The target was a plant proteinase inhibitor: MSGWPRYPPCASGTCTDVVCCAHGHKLRWPELLGKNGAAAKATIEEENPEVTAEILTPGRVGPPNFCCNRVFVIVDTHGNVTNIPTIG

The starting design was a 72-residue helical minibinder: QDEVDEYIRQTNRMSEPGFRFMYQRMKRDLRILKRNPTPENRRYMRQYRRIFRHTRRYRGIDDPELDEMLAQ

The site was mostly loops, centred on the target's Gly59 to Phe66 and flanked by its Thr16, Asp17 and C terminus. The binder laid its second helix along this surface, with its first and third helices converging on target Pro64. All structures and outcomes here were predicted by computer, and none was checked by experiment.

The first design changed leucine 33 to proline and tyrosine 48 to tryptophan, and the computed effect on binding was strongly negative. Leu33 had rested on target Val61, and Tyr48 on target Trp4 and Pro64; now no reliable complex emerged. Proline probably disrupted helix 2, though the bulkier tryptophan may have contributed.

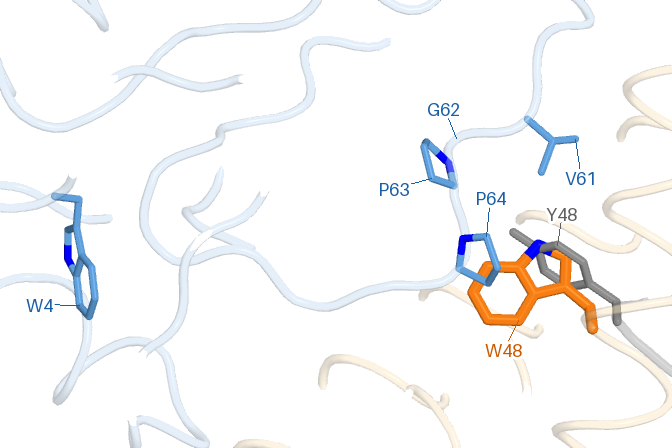
Tyrosine 48 (gray) to tryptophan (orange), with target Trp4 and Val61 to Pro64 in blue. Here and below, any dashes link polar atoms that lie close in one sampled model; only those that persist from model to model count as bonds in the text.

Methionine 26 to leucine was judged inconsequential for predicted binding. Leucine settled against target Pro64, which methionine had only grazed, but binder Met22 lost target Asn65, perhaps cancelling the gain.

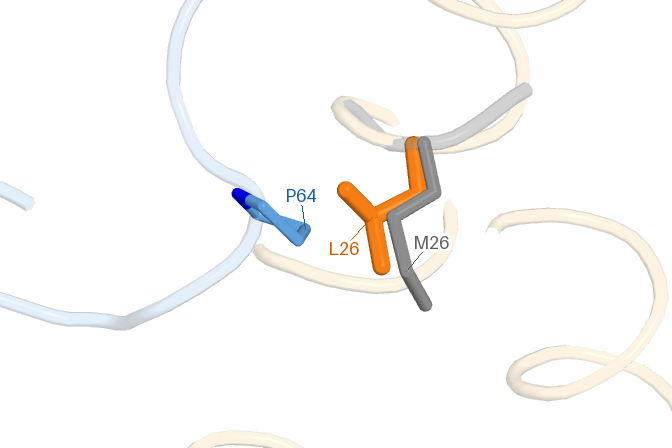
Methionine 26 to leucine, beside target Pro64.

Phenylalanine 21 to leucine with arginine 28 to isoleucine gave a binder predicted to be inferior to the start. Leu21 traded the ring's contacts with target Val18 and Thr86 for the target's own Arg28, while Ile28 stayed marginal near target Ile74. Binder Gln10 also lost its hydrogen bond to target Phe66. Leucine may have covered that patch less well than a broad ring.

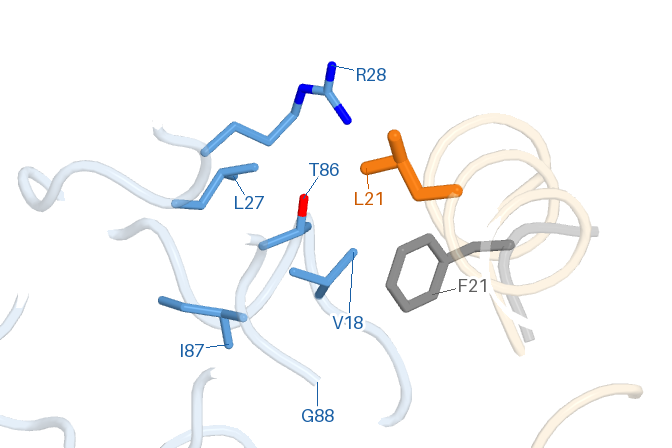
Phenylalanine 21 to leucine, among target Val18, Arg28 and Thr86.

With arginine 28 to valine and asparagine 41 to glutamine, the design was expected to perform far worse than the start, and could not be placed confidently. Binder Arg28 had only brushed the target, whereas Asn41 had hydrogen-bonded to the target's Gly59 backbone. Either the longer amide or valine's poor fit in helices could have been responsible.

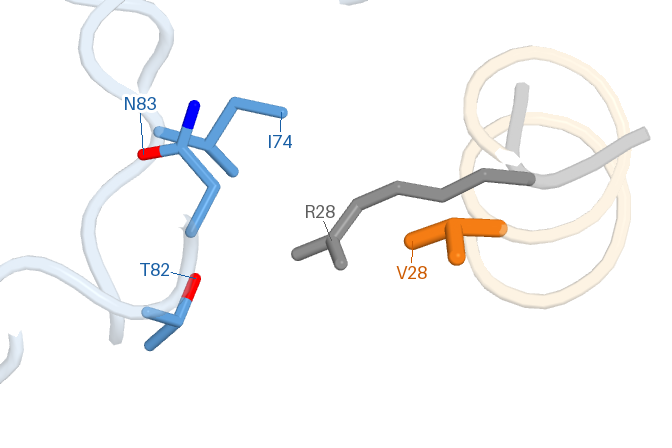
Arginine 28 to valine, near target Ile74 and Asn83.

Methionine 14 to glutamine with isoleucine 32 to proline computed as strongly negative for binding, leaving no dependable pose. Met14 had lain against target Thr16 and Phe66, and Ile32 against target Gly59 and Val61. Proline in helix 2 was again suspect, but so was making a hydrophobic contact polar.

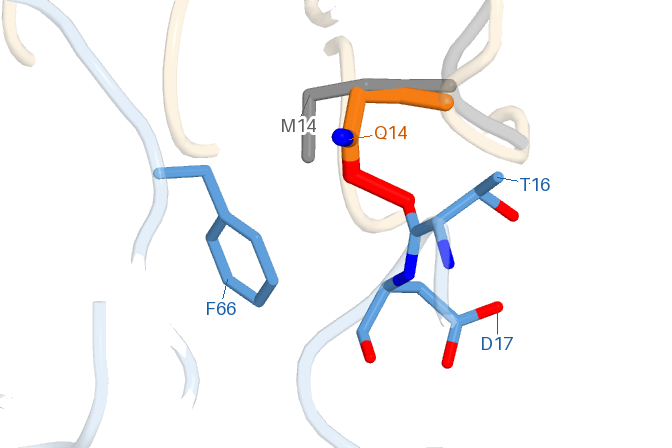
Methionine 14 to glutamine, near target Thr16, Asp17 and Phe66.

Aspartate 5 to glutamate with threonine 55 to asparagine was judged beneficial for predicted binding. Neither position touched the target steadily before or after, so the contacts offered no explanation. Both edits were carried forward in the best design so far.

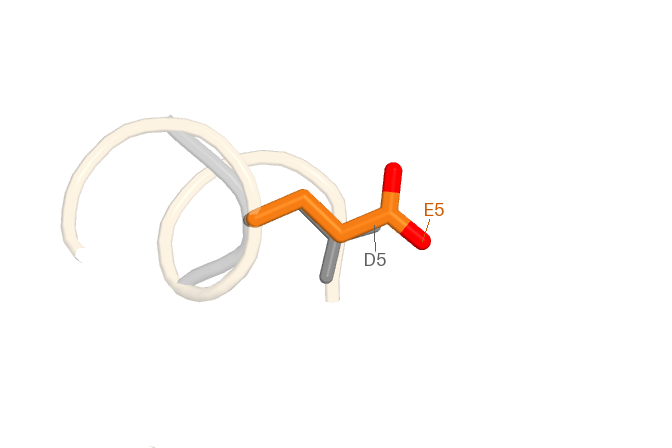
Aspartate 5 to glutamate, with no target residue close enough to draw.

Phenylalanine 21 to methionine with arginine 25 to asparagine made the modelled binder far inferior to the best design so far. Phe21 had covered target Val18, Phe66, Thr86 and Gly88. Arg25 had leaned on target Phe72 and hydrogen-bonded to the backbones of target Asn65 and Gly88. Neither replacement held a steady contact, and the binder shifted. Asparagine was probably too short to bridge those segments.

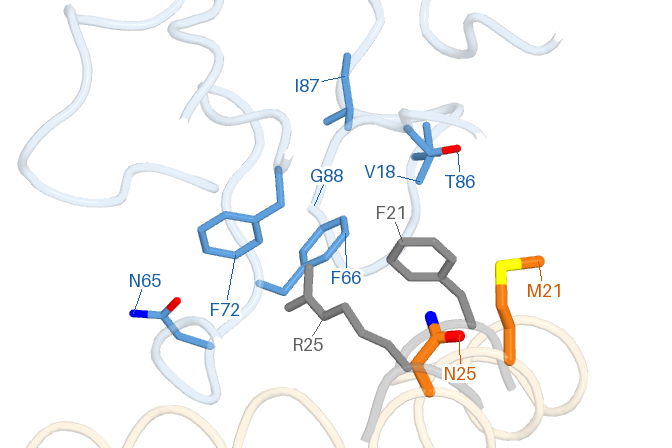
Arginine 25 to asparagine and phenylalanine 21 to methionine, facing target Val18, Asn65, Phe72 and Gly88.

The design changing tyrosine 7 to phenylalanine and isoleucine 32 to leucine was predicted to perform far worse. Tyr7 had touched target Trp4, Pro64 and Asn65, and Ile32 target Gly59 and Val61. Without a trustworthy new complex, the effects of a lost hydroxyl and altered branching could not be traced.

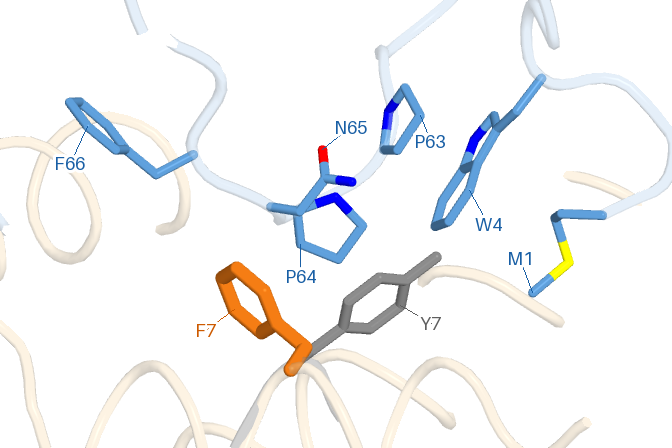
Tyrosine 7 to phenylalanine, laid onto the earlier design's pose near target Trp4, Pro64 and Asn65.

Leucine 33 to methionine computed as positive for binding and was kept. Both side chains sat on target Val61, so the gain involved no new partner. Flexible, unbranched methionine may simply have fitted around the valine better.

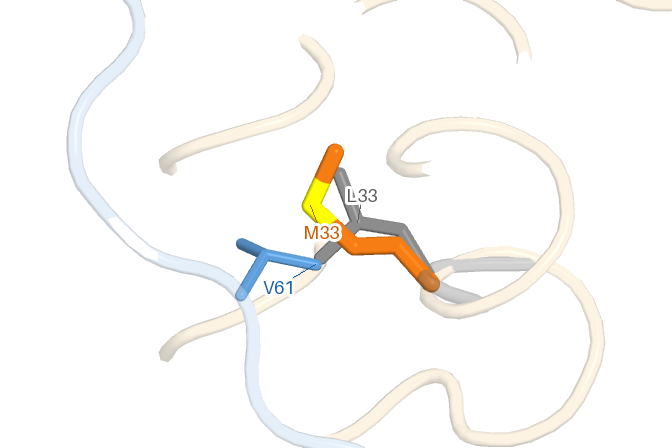
Leucine 33 to methionine, against target Val61.

Glutamine 10 to asparagine with methionine 14 to glutamate was judged severely detrimental to predicted binding. The shorter Asn10 lost the hydrogen bond to the target's Phe66 backbone, and both positions stopped packing against that residue. Binder Ser15 also lost its hydrogen bonds to target Thr16 and Asp17. A carboxylate plausibly sat badly near that ring and aspartate.

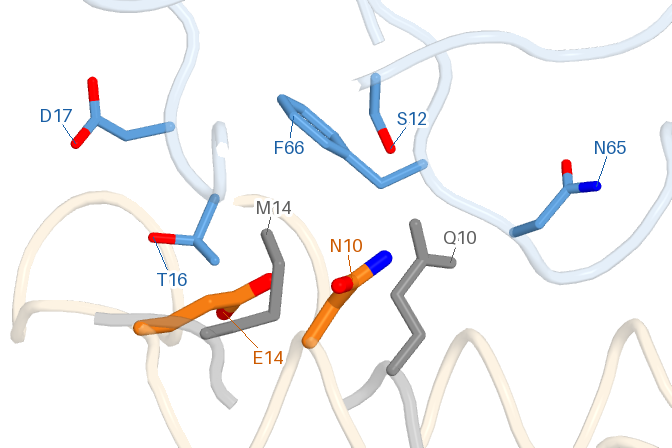
Glutamine 10 to asparagine and methionine 14 to glutamate, near target Thr16, Asp17 and Phe66.

Threonine 11 to asparagine left predicted binding on par with the best design so far, and was not kept. Threonine had made no steady contact and asparagine only skimmed target Pro64, suggesting a peripheral position.

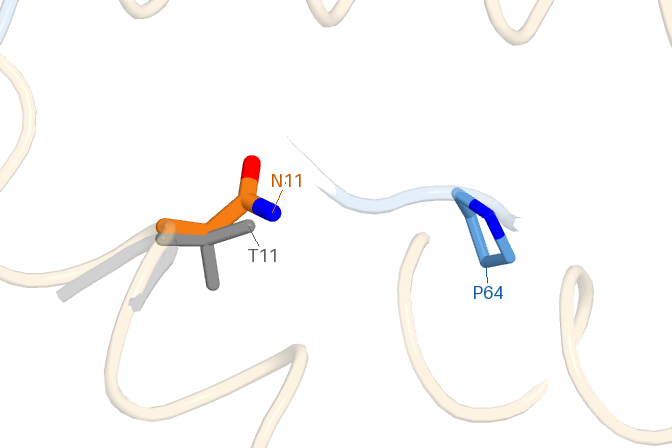
Threonine 11 to asparagine, near target Pro64.

With asparagine 12 to aspartate, the design was expected to perform about the same, and was also set aside. Neither residue engaged the target steadily, and a new hydrogen bond from binder Tyr7 to target Trp4 brought no evident advantage.

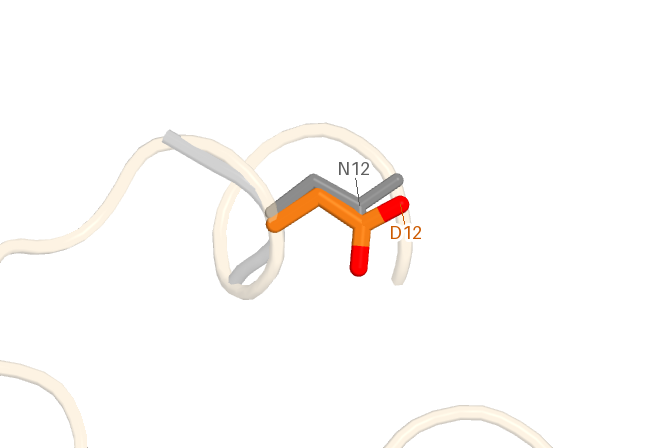
Asparagine 12 to aspartate, with no target residue near enough to show.

Glutamine 10 to asparagine with asparagine 41 to glutamate computed as strongly negative for binding, with no credible placement. The original amides had hydrogen-bonded to the target backbone at Phe66 and Gly59, respectively. Shortening one and removing the other's side-chain donor may have loosened both anchors.

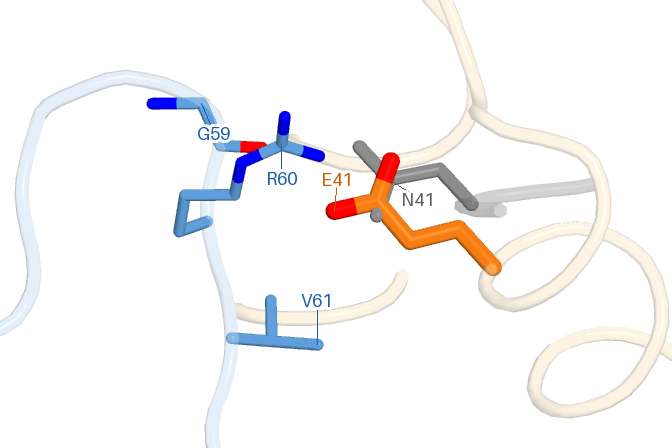
Asparagine 41 to glutamate, beside target Gly59, Arg60 and Val61.

Glutamine 10 to glutamate with asparagine 41 to leucine was judged severely detrimental to predicted binding, and the pose was again uncertain. Glutamate preserved glutamine's length, but neither new side chain could donate a hydrogen bond to the target backbone, which may explain the result.

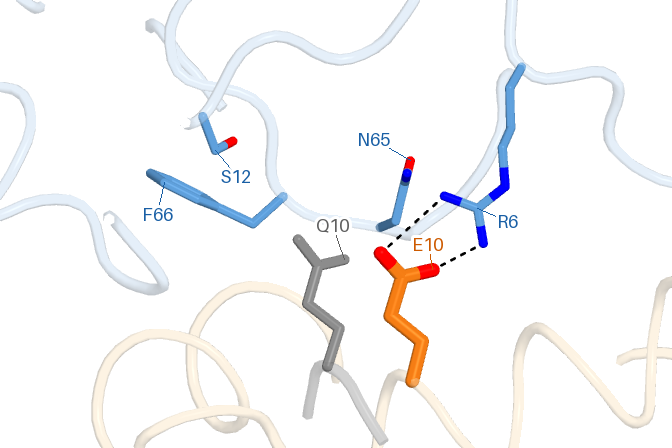
Glutamine 10 to glutamate, near target Ser12, Asn65 and Phe66.

Glutamate 40 to phenylalanine with arginine 43 to glutamine made the modelled binder far inferior. Glu40 had only grazed target Gly3 and Arg60, while Arg43 and both replacements made no steady contact. The contacts explained little, though the lost charges might have stabilised helix 3.

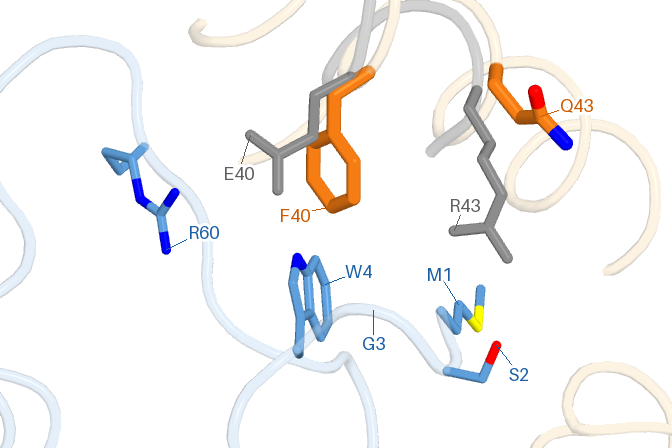
Glutamate 40 to phenylalanine and arginine 43 to glutamine, near target Gly3, Trp4 and Arg60.

The design changing serine 15 to asparagine and asparagine 41 to leucine was predicted to perform far worse. Asn15 still hydrogen-bonded to target Thr16 and Asp17 and added packing against both, but Leu41 lost the bond to target Gly59. That loss seemed the likelier cause, since every design replacing Asn41 had fared badly, although always alongside another edit.

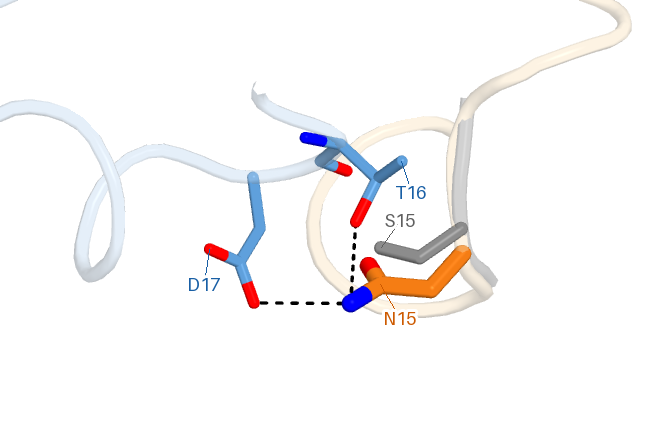
Serine 15 to asparagine, beside target Thr16 and Asp17.

Aspartate 29 to glutamate computed as negative for binding. Contact with target Val61 persisted, but binder Arg28 left target Ile74, and binder Tyr48 lost a hydrogen bond to the target's Gly62 backbone. The extra methylene may have disturbed a close fit.

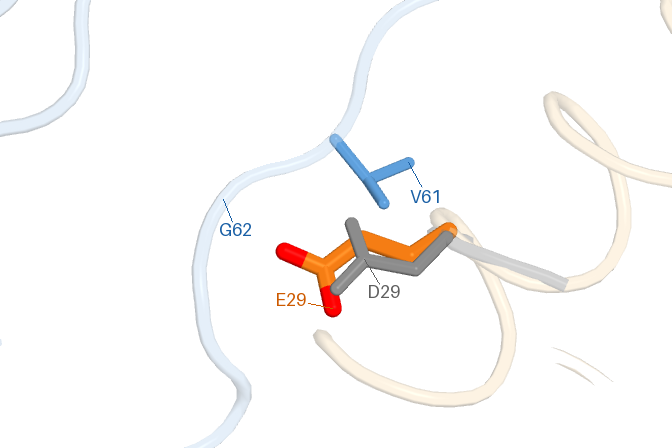
Aspartate 29 to glutamate, beside target Val61 and Gly62.

Tyrosine 7 to isoleucine with tyrosine 44 to leucine gave a binder predicted to be superior to the best design so far, and both edits were kept. Ile7 retained the packing against target Pro64 and Asn65. Leu44 gave up tyrosine's hydrogen bond to target Gly3 and its contact with target Trp4, and only brushed target Val61, while binder Ser15 gained packing against target Thr16. Gripping the target's N terminus thus looked dispensable, though neither edit could be credited alone.

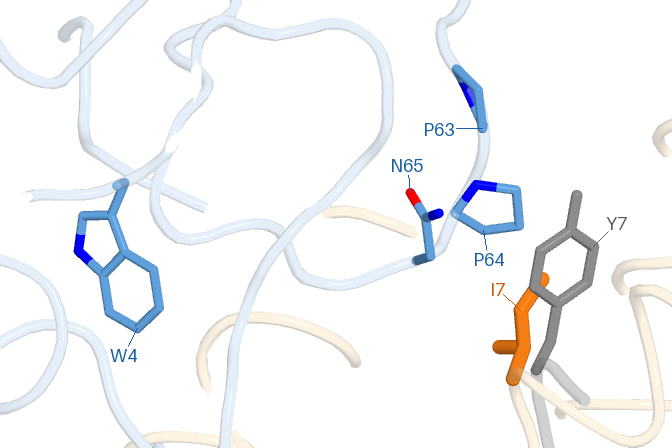
Tyrosine 7 to isoleucine, near target Trp4, Pro64 and Asn65.

With methionine 14 to isoleucine and phenylalanine 21 to methionine, the design was expected to perform worse. Ile14 still met target Thr16 and Phe66, but Met21 reached only target Thr86 and Gly88, losing Val18 and Phe66. Binder Met22 also left target Phe66. New hydrogen bonds from binder Arg25, Arg28 and Asp29 to the target backbone apparently did not offset the lost packing.

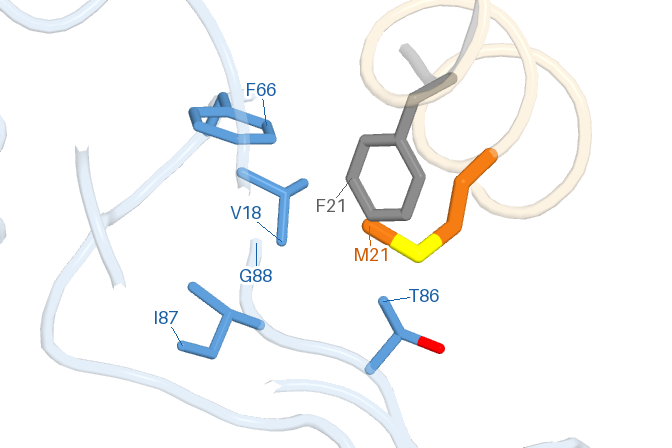
Phenylalanine 21 to methionine, among target Val18, Phe66, Thr86 and Gly88.

The best design overall combined aspartate 5 to glutamate, tyrosine 7 to isoleucine, leucine 33 to methionine, tyrosine 44 to leucine and threonine 55 to asparagine. It had a confidently modelled interface and was predicted to be far better than the start: QDEVEEIIRQTNRMSEPGFRFMYQRMKRDLRIMKRNPTPENRRLMRQYRRIFRHNRRYRGIDDPELDEMLAQ

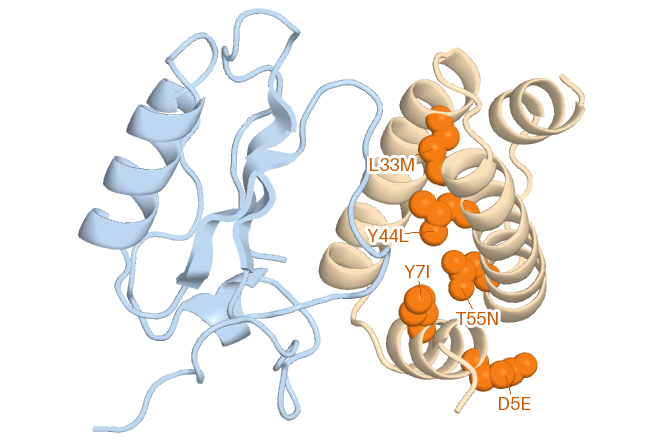
The final complex, with the target pale blue, the binder pale orange and side chains that differ from the start as orange spheres.

Against this target, the predictions favored hydrophobic cover along the exposed loops. That meant an aromatic ring at binder position 21 spanning target Val18, Phe66 and Thr86, with methionines at 14 and 22 also meeting target Phe66. Target Val61 took the binder's Ile32 and Met33, along with Asp29, which did better than the longer glutamate. Aliphatic residues served at binder positions 7 and 44, where tyrosine appeared unnecessary.

Around that packing, the predictions favored keeping the binder's hydrogen bonds to the target backbone: Gln10 to Phe66, Ser15 to Thr16, Arg25 to Asn65 and Gly88, Asn41 to Gly59, and Tyr48 to Gly62. They disfavored proline in helix 2, a polar or acidic residue at 14, shorter side chains at 10 and 25, replacement of Phe21 or Asn41, and removal of the charges at 40 and 43. Those warnings came from paired edits, so they were less certain for any one position than the preferences for aspartate at 29 and methionine at 33.